The target is a pyridoxamine 5'-phosphate oxidase family protein from Bacteria candidate phyla.

Target sequence: MKTKIEILEFIKRHQVCVLATSSKTGKPEAAAIEFAETDNFELIFDTFSTYRKYPNLKANPNVAVVIGWEDATVQYEGVATEVDGEEMEELKNIFVKKNPGASKFFDIPETRYFKVTPEWLRYRDYSTTPETLIELTEF

Starting minibinder sequence: VKDDLQEMSLALLLADAAAQGPEMLEKARETAAEARRTGFGREEFAKLDRSDPDFEAKLFDLMGDLALFFRERLGPELQGDAFR

The two are predicted to dock like this:
């Protein structure tokens, strides 16, 4: 669908997002992270297993993401799962292609990779009149 | 205040260290002072251009270099959420 393609192209133009995670007890924590995407609106990111978001994600895989903060923005909700093996290698290649500097972390033992499966997304574009508002629940 | 993206990046690493306690913060302050004294990354940060379509990627690449500079000196004990 044309509108899905346009939203995906918006996501592709951004290398950084804000990721919100929740602790086991529901305390929210957020950080700016590098990310990549698949054509099915899945997101890919890395983190260190010693960083606070890692135990959060293992205890509570529900995440919220914001992409873009100028004329348009995506609000995104989904489920993050840690990836390993062949799937990790495939997603890692996608991630480093978009974020070449990520290769400097490949040899760090604490580096872990996550895939986010989307559940809900809202795209808002303030540069149009009336403002564009699109919600997706199917990907 | 001028372009201070390098100082913002150092401040984020110092905030992570401060959350771990005064000893980690002291070590991180020494590491930041070394980065400033040696000019680590200074020219690269100064070249960053917000109108560059690759600005975010270049910024995070440099912030990653600083994170590794800190990790090399403080070890894997440094915990945080900055940059990743």
């Amino acid at each position: 669908m044309k509108t899905k393609i346009e939203i995906l192209e918006f996501i592709k133009r951004h290398q950084v997002c804000v990721l919100a995670t929740s602790s086991k007890t529901g305390k929210p924590e957020a950080a700016a992270i590098e990310f990549a995407e698949t054509d099915n609106f899945e997101l890919i990111f890395d983190t260190f297993s010693t960083y606070r978001k890692y135990p959060n994600l293992k205890a509570n895989p529900n995440v919220a993401v914001v992409i873009g903060w100028e004329d348009a923005t995506v609000q995104y909700e989904g489920v993050a799962t840690e990836v390993d093996g062949e799937e990790m290698e495939e997603l890692k290649n996608i991630f480093v292609k978009k974020n070449p500097g990520a290769s400097k972390f490949f040899d760090i033992p604490e580096t872990r990779y996550f895939k986010v499966t989307p559940e809900w997304l809202r795209y808002r574009d303030y540069s149009t009149t009336p403002e564009t508002l699109i919600e997706l629940t199917e990907f | 205040v001028k372009d201070d993206l390098q100082e913002m990046s150092l401040a984020l690493l110092l905030a992570d260290a401060a959350a771990q306690g005064p000893e980690m913060l002291e070590k991180a302050r020494e590491t930041a002072a070394e980065a400033r004294r040696t000019g680590f990354g200074r020219e690269e940060f100064a070249k960053l251009d917000r109108s560059d379509p690759d600005f975010e990627a270049k910024l995070f690449d440099l912030m990653g270099d600083l994170a590794l500079f800190f990790r090399e000196r403080l070890g894997p004990e440094l915990q945080g959420d900055a940059f990743r």

Every effect below comes from comparing predicted complexes, so structures and outcomes alike are computed rather than measured.

Does changing the binder's Arg29 to Gln and Arg71 to Tyr strengthen binding? No, predicted binding stays about the same. Position 29, on helix 2, has no lasting contact with the target. On helix 4, Tyr71 still rests against the target's Ile108 and replaces a salt bridge to Glu110 with a hydrogen bond and packing, perhaps an even trade. The starting design remains the parent, the best design so far, on which each step builds.

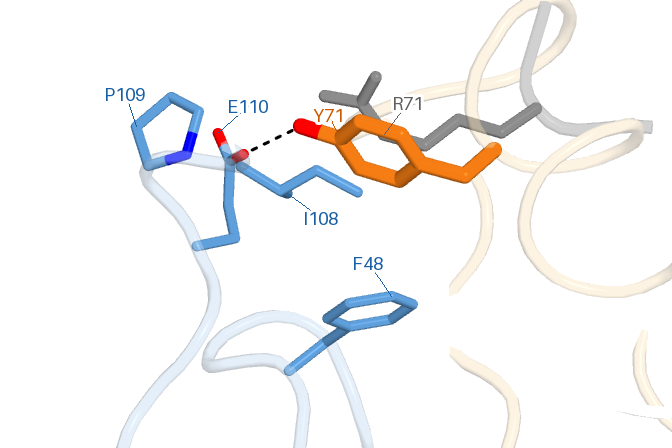
Binder Arg71 to Tyr beside target Ile108 and Glu110, with the old side chain gray, the new one orange and target residues blue. In every panel, a dashed line is a polar contact in that particular model; some don't hold up in repeat predictions, and the text doesn't count them.

Would a variant with Thr31 to Ala and Ala67 to Glu bind better or worse than the parent? Far better, the prediction says. Position 31 makes no steady contact either way. Ala67 makes none either, but the longer Glu67 reaches from helix 4 to the target's Tyr51, packing against it and forming a hydrogen bond. That is the likely source of the gain, though the substitutions are not tested apart. Both carry forward.

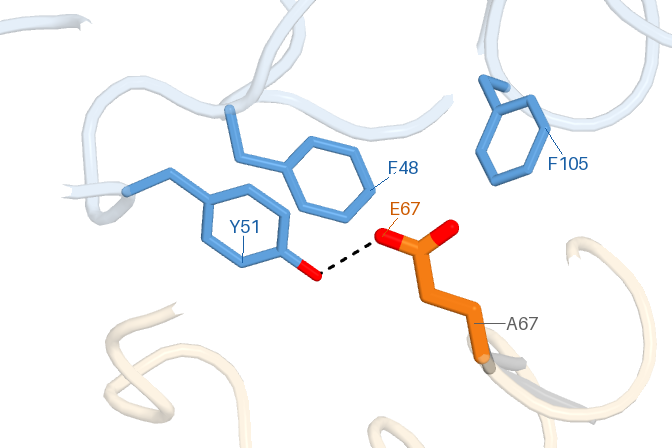
Binder Ala67 to Glu, with target Phe48, Tyr51 and Phe105.

What do Arg71 to His and Leu78 to Ile do to affinity? They lower the predicted affinity, and the parent stays. His71 keeps contact with the target's Phe48 and adds Ile108, but its link to Glu110 is now a hydrogen bond instead of a salt bridge. Ile78 preserves a backbone hydrogen bond to target Thr50. Since Tyr71 manages without the salt bridge, the cost may lie elsewhere, perhaps in binder Leu68 losing target Phe105.

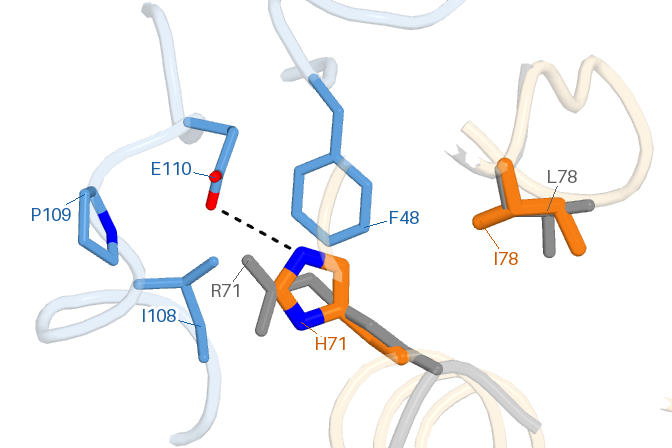
Binder Arg71 to His and Leu78 to Ile, with target Phe48, Ile108 and Glu110.

Do Ser9 to Ala, Phe60 to Trp and Leu78 to Phe favour binding or disfavour it? They favour it in the prediction, and all three join the parent. Trp60, on helix 4, lies on the target's strand residues Val16, Ala32 and Glu34, where its broader ring may cover the surface better, although contact with Ile33 lapses. Phe78 gives up the backbone bond to target Thr50, and position 9 has no steady contact. Binder Glu56 and Gln79 also gain packing, on target Gln15 and Tyr51 respectively.

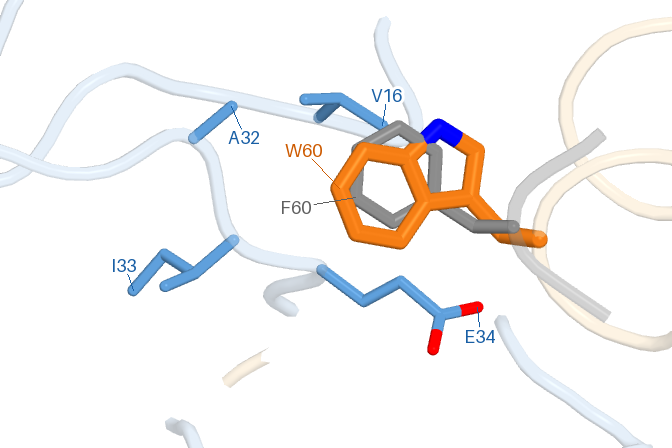
Binder Phe60 to Trp, with target Val16, Ala32, Ile33 and Glu34.

Does combining Glu56 to Gln, Gly64 to Tyr, Glu67 to Asn and Gly80 to Ala strengthen binding? No, modelled binding gets much weaker, and the set is dropped. Tyr64 gains contacts with the target's Glu34, Gly101 and Phe105, and Asn67 still bonds to Tyr51. However, Gln56 lets go of target Gln15 and Val16, and Ala80 loses glycine's backbone hydrogen bond to Tyr51. These losses may outweigh what the new ring adds.

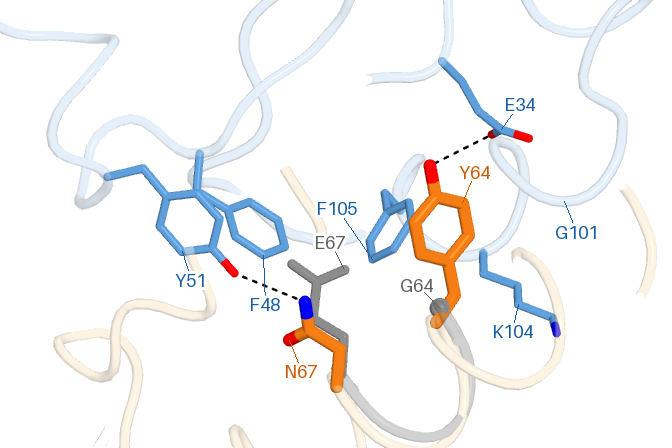
Binder Gly64 to Tyr and Glu67 to Asn, with target Glu34, Tyr51, Gly101 and Phe105.

Would Gly64 to Ser with Arg84 to Tyr bind better or worse than the parent? Worse, as computed, so neither is kept. Ser64 adds a hydrogen bond to the target's Lys104. At the binder's C-terminus, Tyr84 sits among target Phe48, Tyr51 and Phe105 as arginine does, but offers Asp46 a hydrogen bond in place of a salt bridge. The missing positive charge is a plausible cause.

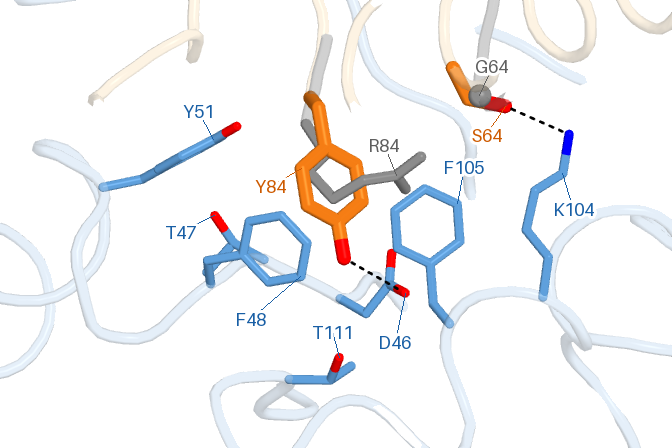
Binder Arg84 to Tyr and Gly64 to Ser, with target Asp46, Tyr51, Lys104 and Phe105.

What happens to affinity with Glu56 to Met, Pro76 to Ala and Arg84 to Tyr? It is predicted to fall sharply, and the parent stands. This time Tyr84 loses the target's Asp46 and the aromatic pocket altogether, only grazing Ala32, Ile33 and Lys53. Met56 keeps target Val16 but loses Gln15, while Ala76 retains the backbone bond to Thr50. The vacated pocket probably matters most.

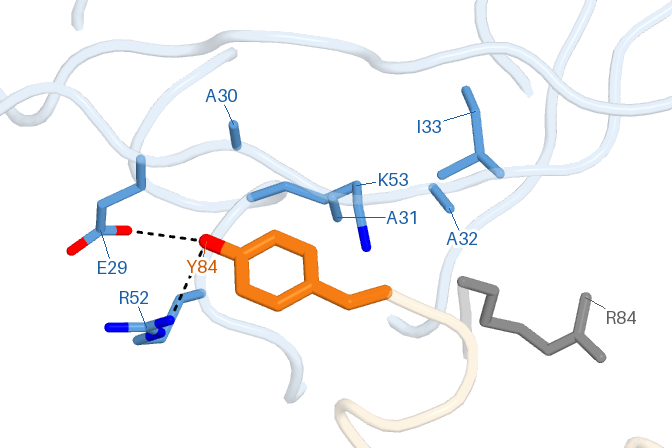
Binder Arg84 to Tyr, with target Ala32, Ile33 and Lys53.

Do Gly64 to Leu, Leu68 to Phe and Pro76 to Ser favour binding or disfavour it? They strongly disfavour predicted binding and are discarded. Leu64 meets the target's Phe105, Phe68 adds Ile108, and Ser76 keeps the bond to Thr50. Yet binder Asp61 loses its backbone bond to target Lys104, and binder Glu56 slips off Gln15. The extra bulk may keep helix 4 from seating well.

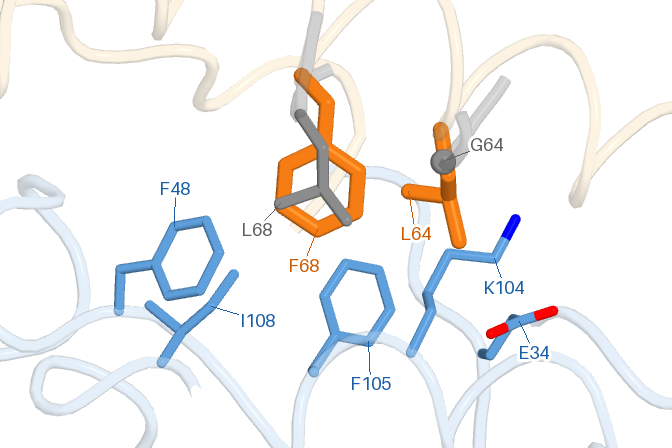
Binder Leu68 to Phe and Gly64 to Leu, with target Lys104, Phe105 and Ile108.

Does the set of Trp60 to Phe, Glu67 to Leu and Arg84 to Lys strengthen binding? No, binding is expected to weaken, so the parent is unchanged. Phe60 touches the same residues as tryptophan. Lys84 keeps the salt bridge to the target's Asp46 and the aromatic packing, but loses the backbone bond to Thr47. Leu67 cannot hydrogen bond to target Tyr51 through its side chain. New backbone bonds to target Ala32 apparently do not compensate.

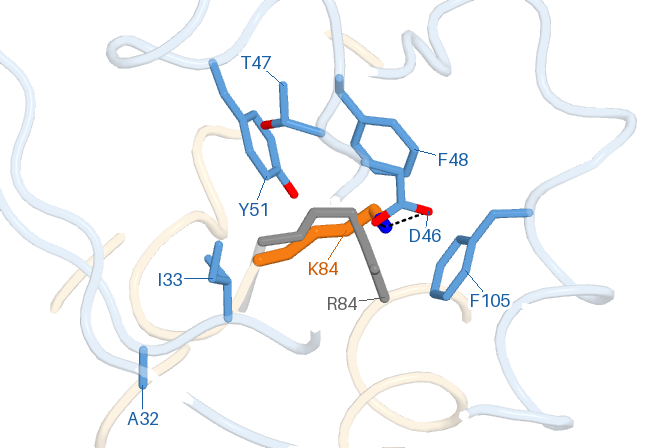
Binder Arg84 to Lys, with target Ala32, Asp46, Thr47 and Tyr51.

Would a variant with Leu68 to Val, Arg71 to Lys and Arg84 to Leu bind better or worse? Far worse, by prediction, and it is set aside. The binder cannot be placed reliably, so its new contacts are unknown. Leu84 has no charge to pair with the target's Asp46, and the other two side chains get shorter, any of which could contribute.

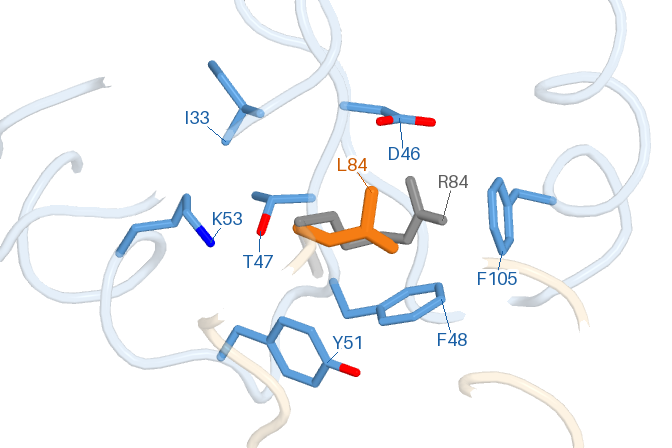
Binder Arg84 to Leu, with target Asp46, Phe48, Tyr51 and Phe105.

What do Ala57 to Phe and Glu67 to Ser do to affinity? They greatly lower the computed affinity, and neither carries forward. Phe57 gains packing against the target's Gln15 and Pro100, but Ser67 no longer engages Tyr51. Serine seems too short to span that gap, like the original alanine, though the bulky Phe57 could share the blame.

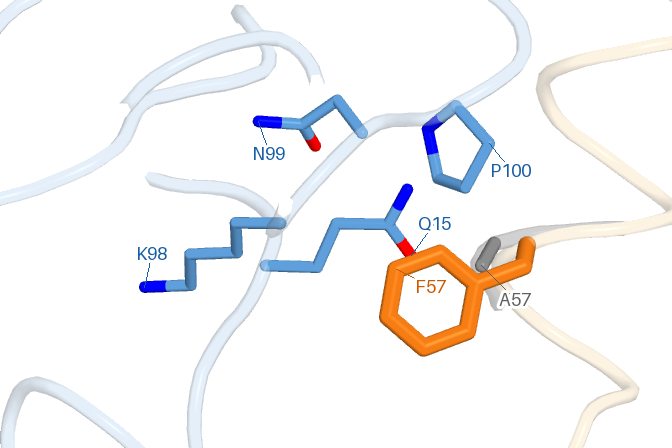
Binder Ala57 to Phe, with target Gln15 and Pro100.

Does pairing Ala82 to Val with Arg84 to Pro favour binding or disfavour it? It heavily disfavours modelled binding, and the parent stays. Val82 loses a faint contact with the target's Ala32. Pro84 merely brushes target Glu34, forfeiting the Asp46 salt bridge, the backbone bonds to Thr47 and Lys53, and the aromatic packing. A short, rigid, uncharged residue appears unable to do arginine's jobs.

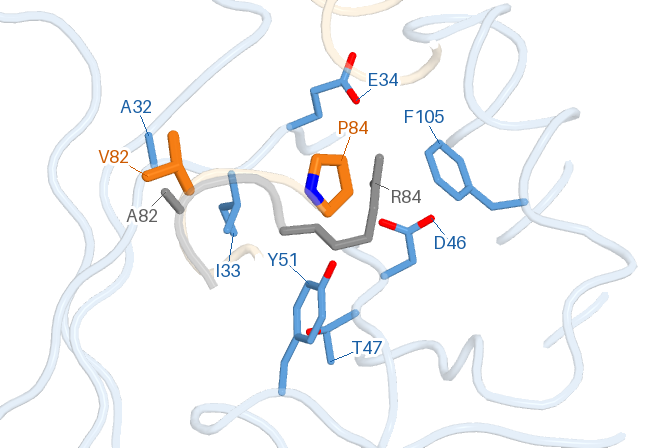
Binder Arg84 to Pro and Ala82 to Val, with target Ala32, Glu34 and Asp46.

Do Glu67 to Pro, Leu68 to Phe, Gly80 to Asp and Asp81 to Asn strengthen binding? No, predicted binding is much weaker, and all four are dropped. There is no trustworthy model of this complex to read contacts from. Proline may disrupt helix 4, and neutral Asn81 cannot reproduce the parent's salt bridge to the target's Arg52.

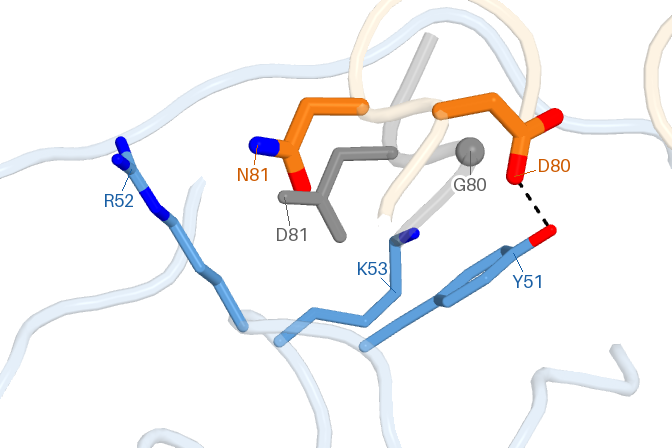
Binder Asp81 to Asn and Gly80 to Asp, with target Tyr51, Arg52 and Lys53.

Would Glu56 to His, Arg71 to Gln, Phe78 to Leu and Ala82 to Val together bind better or worse than the parent? Much worse, as modelled, so none is kept. His56 loses the target's Gln15 and Val16, and Gln71 loses Glu110, while Val82 changes little. Leu78 regains its backbone bond to target Thr50, but binder Pro76 and Gln79 lose their bonds to that residue. The damage seems spread across helix and loop.

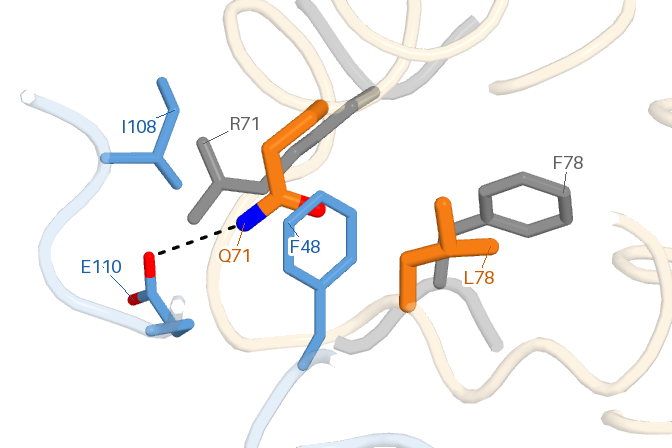
Binder Arg71 to Gln and Phe78 to Leu, with target Phe48, Ile108 and Glu110.

What is the effect on affinity of Asp16 to Glu, Trp60 to Phe and Gly80 to Ser? Predicted affinity drops steeply, and the parent remains. Binder position 16 has no steady contact, and Phe60 keeps tryptophan's partners, though binder Glu56 loses target Gln15. Ser80, like Ala80 earlier, loses the backbone bond to target Tyr51. Glycine may allow a loop shape that other residues resist, and the smaller ring at 60 may add to the loss.

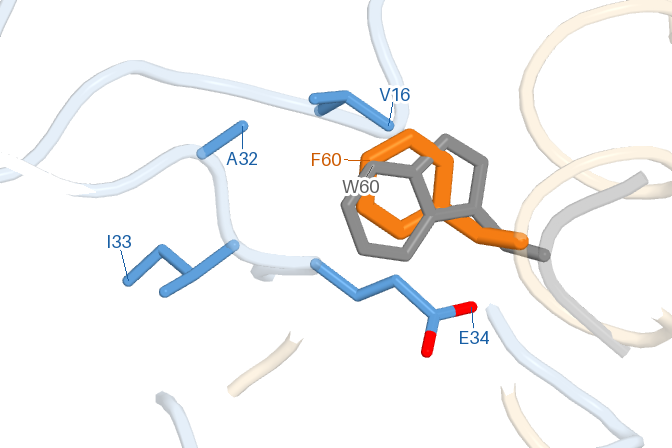
Binder Trp60 to Phe, with target Val16, Ala32 and Glu34.

Do Gln6 to Tyr, Glu56 to Asp, Ala57 to Leu and Asp61 to Asn favour binding or disfavour it? They are predicted to favour it, and all four enter the parent. Leu57 rests against the target's Gln15, which alanine only skims, while Asp56 keeps Gln15 and releases Val16. Asn61 trades a salt bridge to target Lys104 for a hydrogen bond and retains its backbone bond. Position 6 has no steady contact. Fuller packing at 57 may help, but the contacts do not single out a cause.

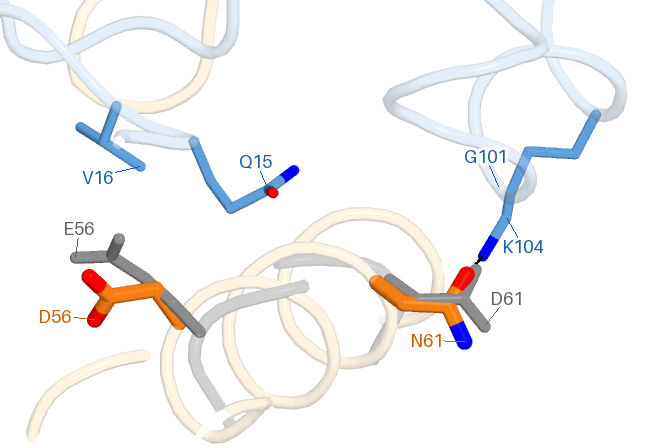
Binder Asp61 to Asn and Glu56 to Asp, with target Gln15, Val16 and Lys104.

Does changing Glu67 to Asp and Arg84 to Lys strengthen binding? No, computed binding weakens greatly, and both are discarded. The charges are conserved, as are the hydrogen bond to the target's Tyr51 and the salt bridge to Asp46. Lys84 again lacks the backbone bond to target Thr47, and binder Asp81 loses a hydrogen bond to Arg52 while gaining a salt bridge to Lys53. These modest shifts do not fully explain so large a loss.

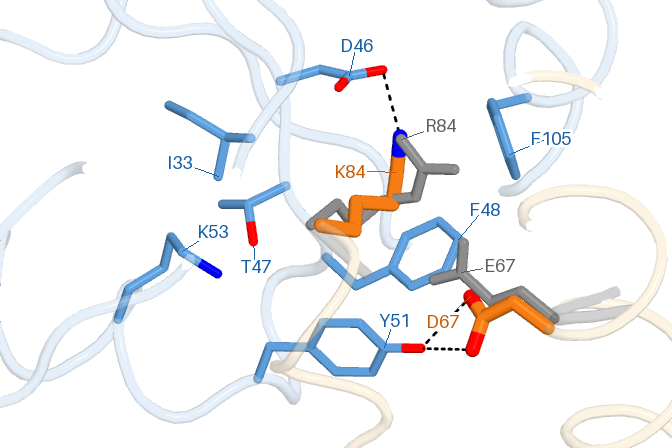
Binder Arg84 to Lys and Glu67 to Asp, with target Asp46, Thr47 and Tyr51.

Would a variant with Asn61 to Tyr, Glu67 to Val, Asp81 to Gln and Arg84 to His bind better or worse? It is expected to bind far worse and is not kept. No dependable bound arrangement emerges. In the parent these four residues make polar links to the target's Lys104, Tyr51, Arg52 and Asp46, so several anchors may fail at once.

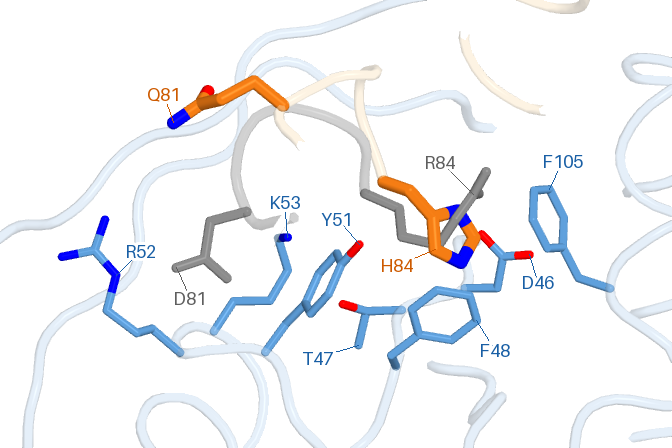
Binder Arg84 to His and Asp81 to Gln, with target Asp46, Tyr51 and Arg52.

What do Leu68 to Val, Glu77 to Asp, Phe78 to Glu and Arg84 to His do to affinity? They lower it substantially in the prediction, leaving the parent in place. Val68 keeps leucine's partners. Asp77 and Glu78 engage the target's Thr50, but binder Pro76 and Gln79 lose their bonds to it. His84 occupies the aromatic pocket without a salt bridge to target Asp46, again suggesting that filling the pocket is not enough.

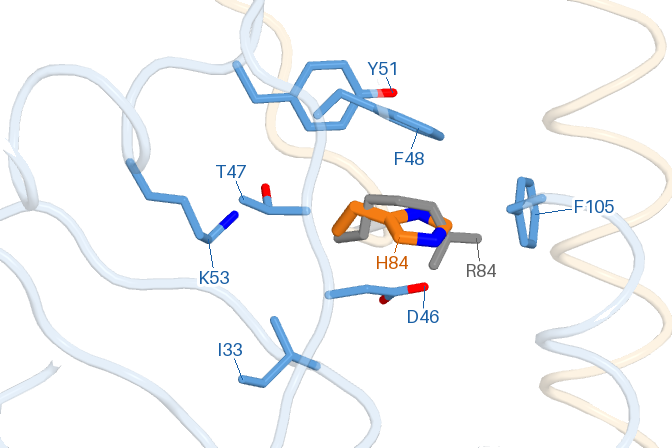
Binder Arg84 to His, with target Asp46, Phe48, Tyr51 and Phe105.

The best design overall is predicted to bind far better than the start, with a confidently modelled interface. It carries Gln6 to Tyr, Ser9 to Ala, Thr31 to Ala, Glu56 to Asp, Ala57 to Leu, Phe60 to Trp, Asp61 to Asn, Ala67 to Glu and Leu78 to Phe.

Final sequence: VKDDLYEMALALLLADAAAQGPEMLEKAREAAAEARRTGFGREEFAKLDRSDPDFDLKLWNLMGDLELFFRERLGPEFQGDAFR

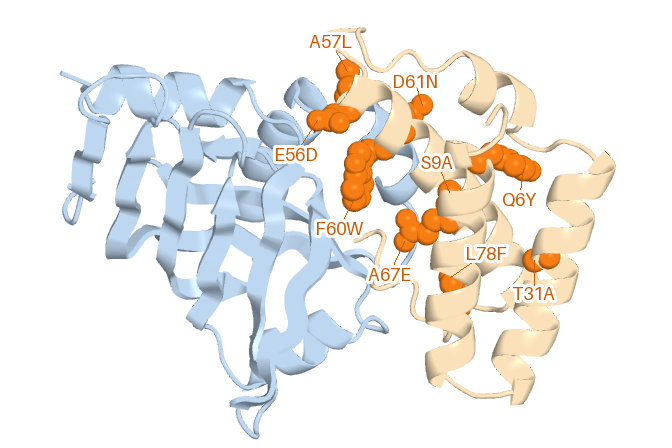
The final complex, with the target pale blue, the binder pale orange and side chains that differ from the start as orange spheres.

The predictions favour a binder that grips this target with helix 4 and the loop after it, though each position's preference is inferred from grouped substitutions. Along the helix, they favour Asp56 and Leu57 against the target's Gln15, a broad aromatic at 60 over the strands around Val16 and Ala32, and polar Asn61 and acidic Asp65 beside Lys104. Further on, they favour glutamate at 67 to reach target Tyr51, leucine at 68 against Lys104 and Phe105, and a partner for Glu110 at 71, where arginine serves and tyrosine appears tolerated.

In the loop, the predictions favour backbone bonds to the target's Thr50 and Tyr51, glycine at 80, and an acid at 81 facing Arg52. At 84 they favour arginine, which pairs with target Asp46 while lying among Phe48, Tyr51 and Phe105. They argue against adding side chains at binder Gly64 or Gly80, resizing Leu68, or replacing Glu67 or Arg84, even with residues of the same charge. Every variant that does so is predicted to bind worse, including those that gain new contacts.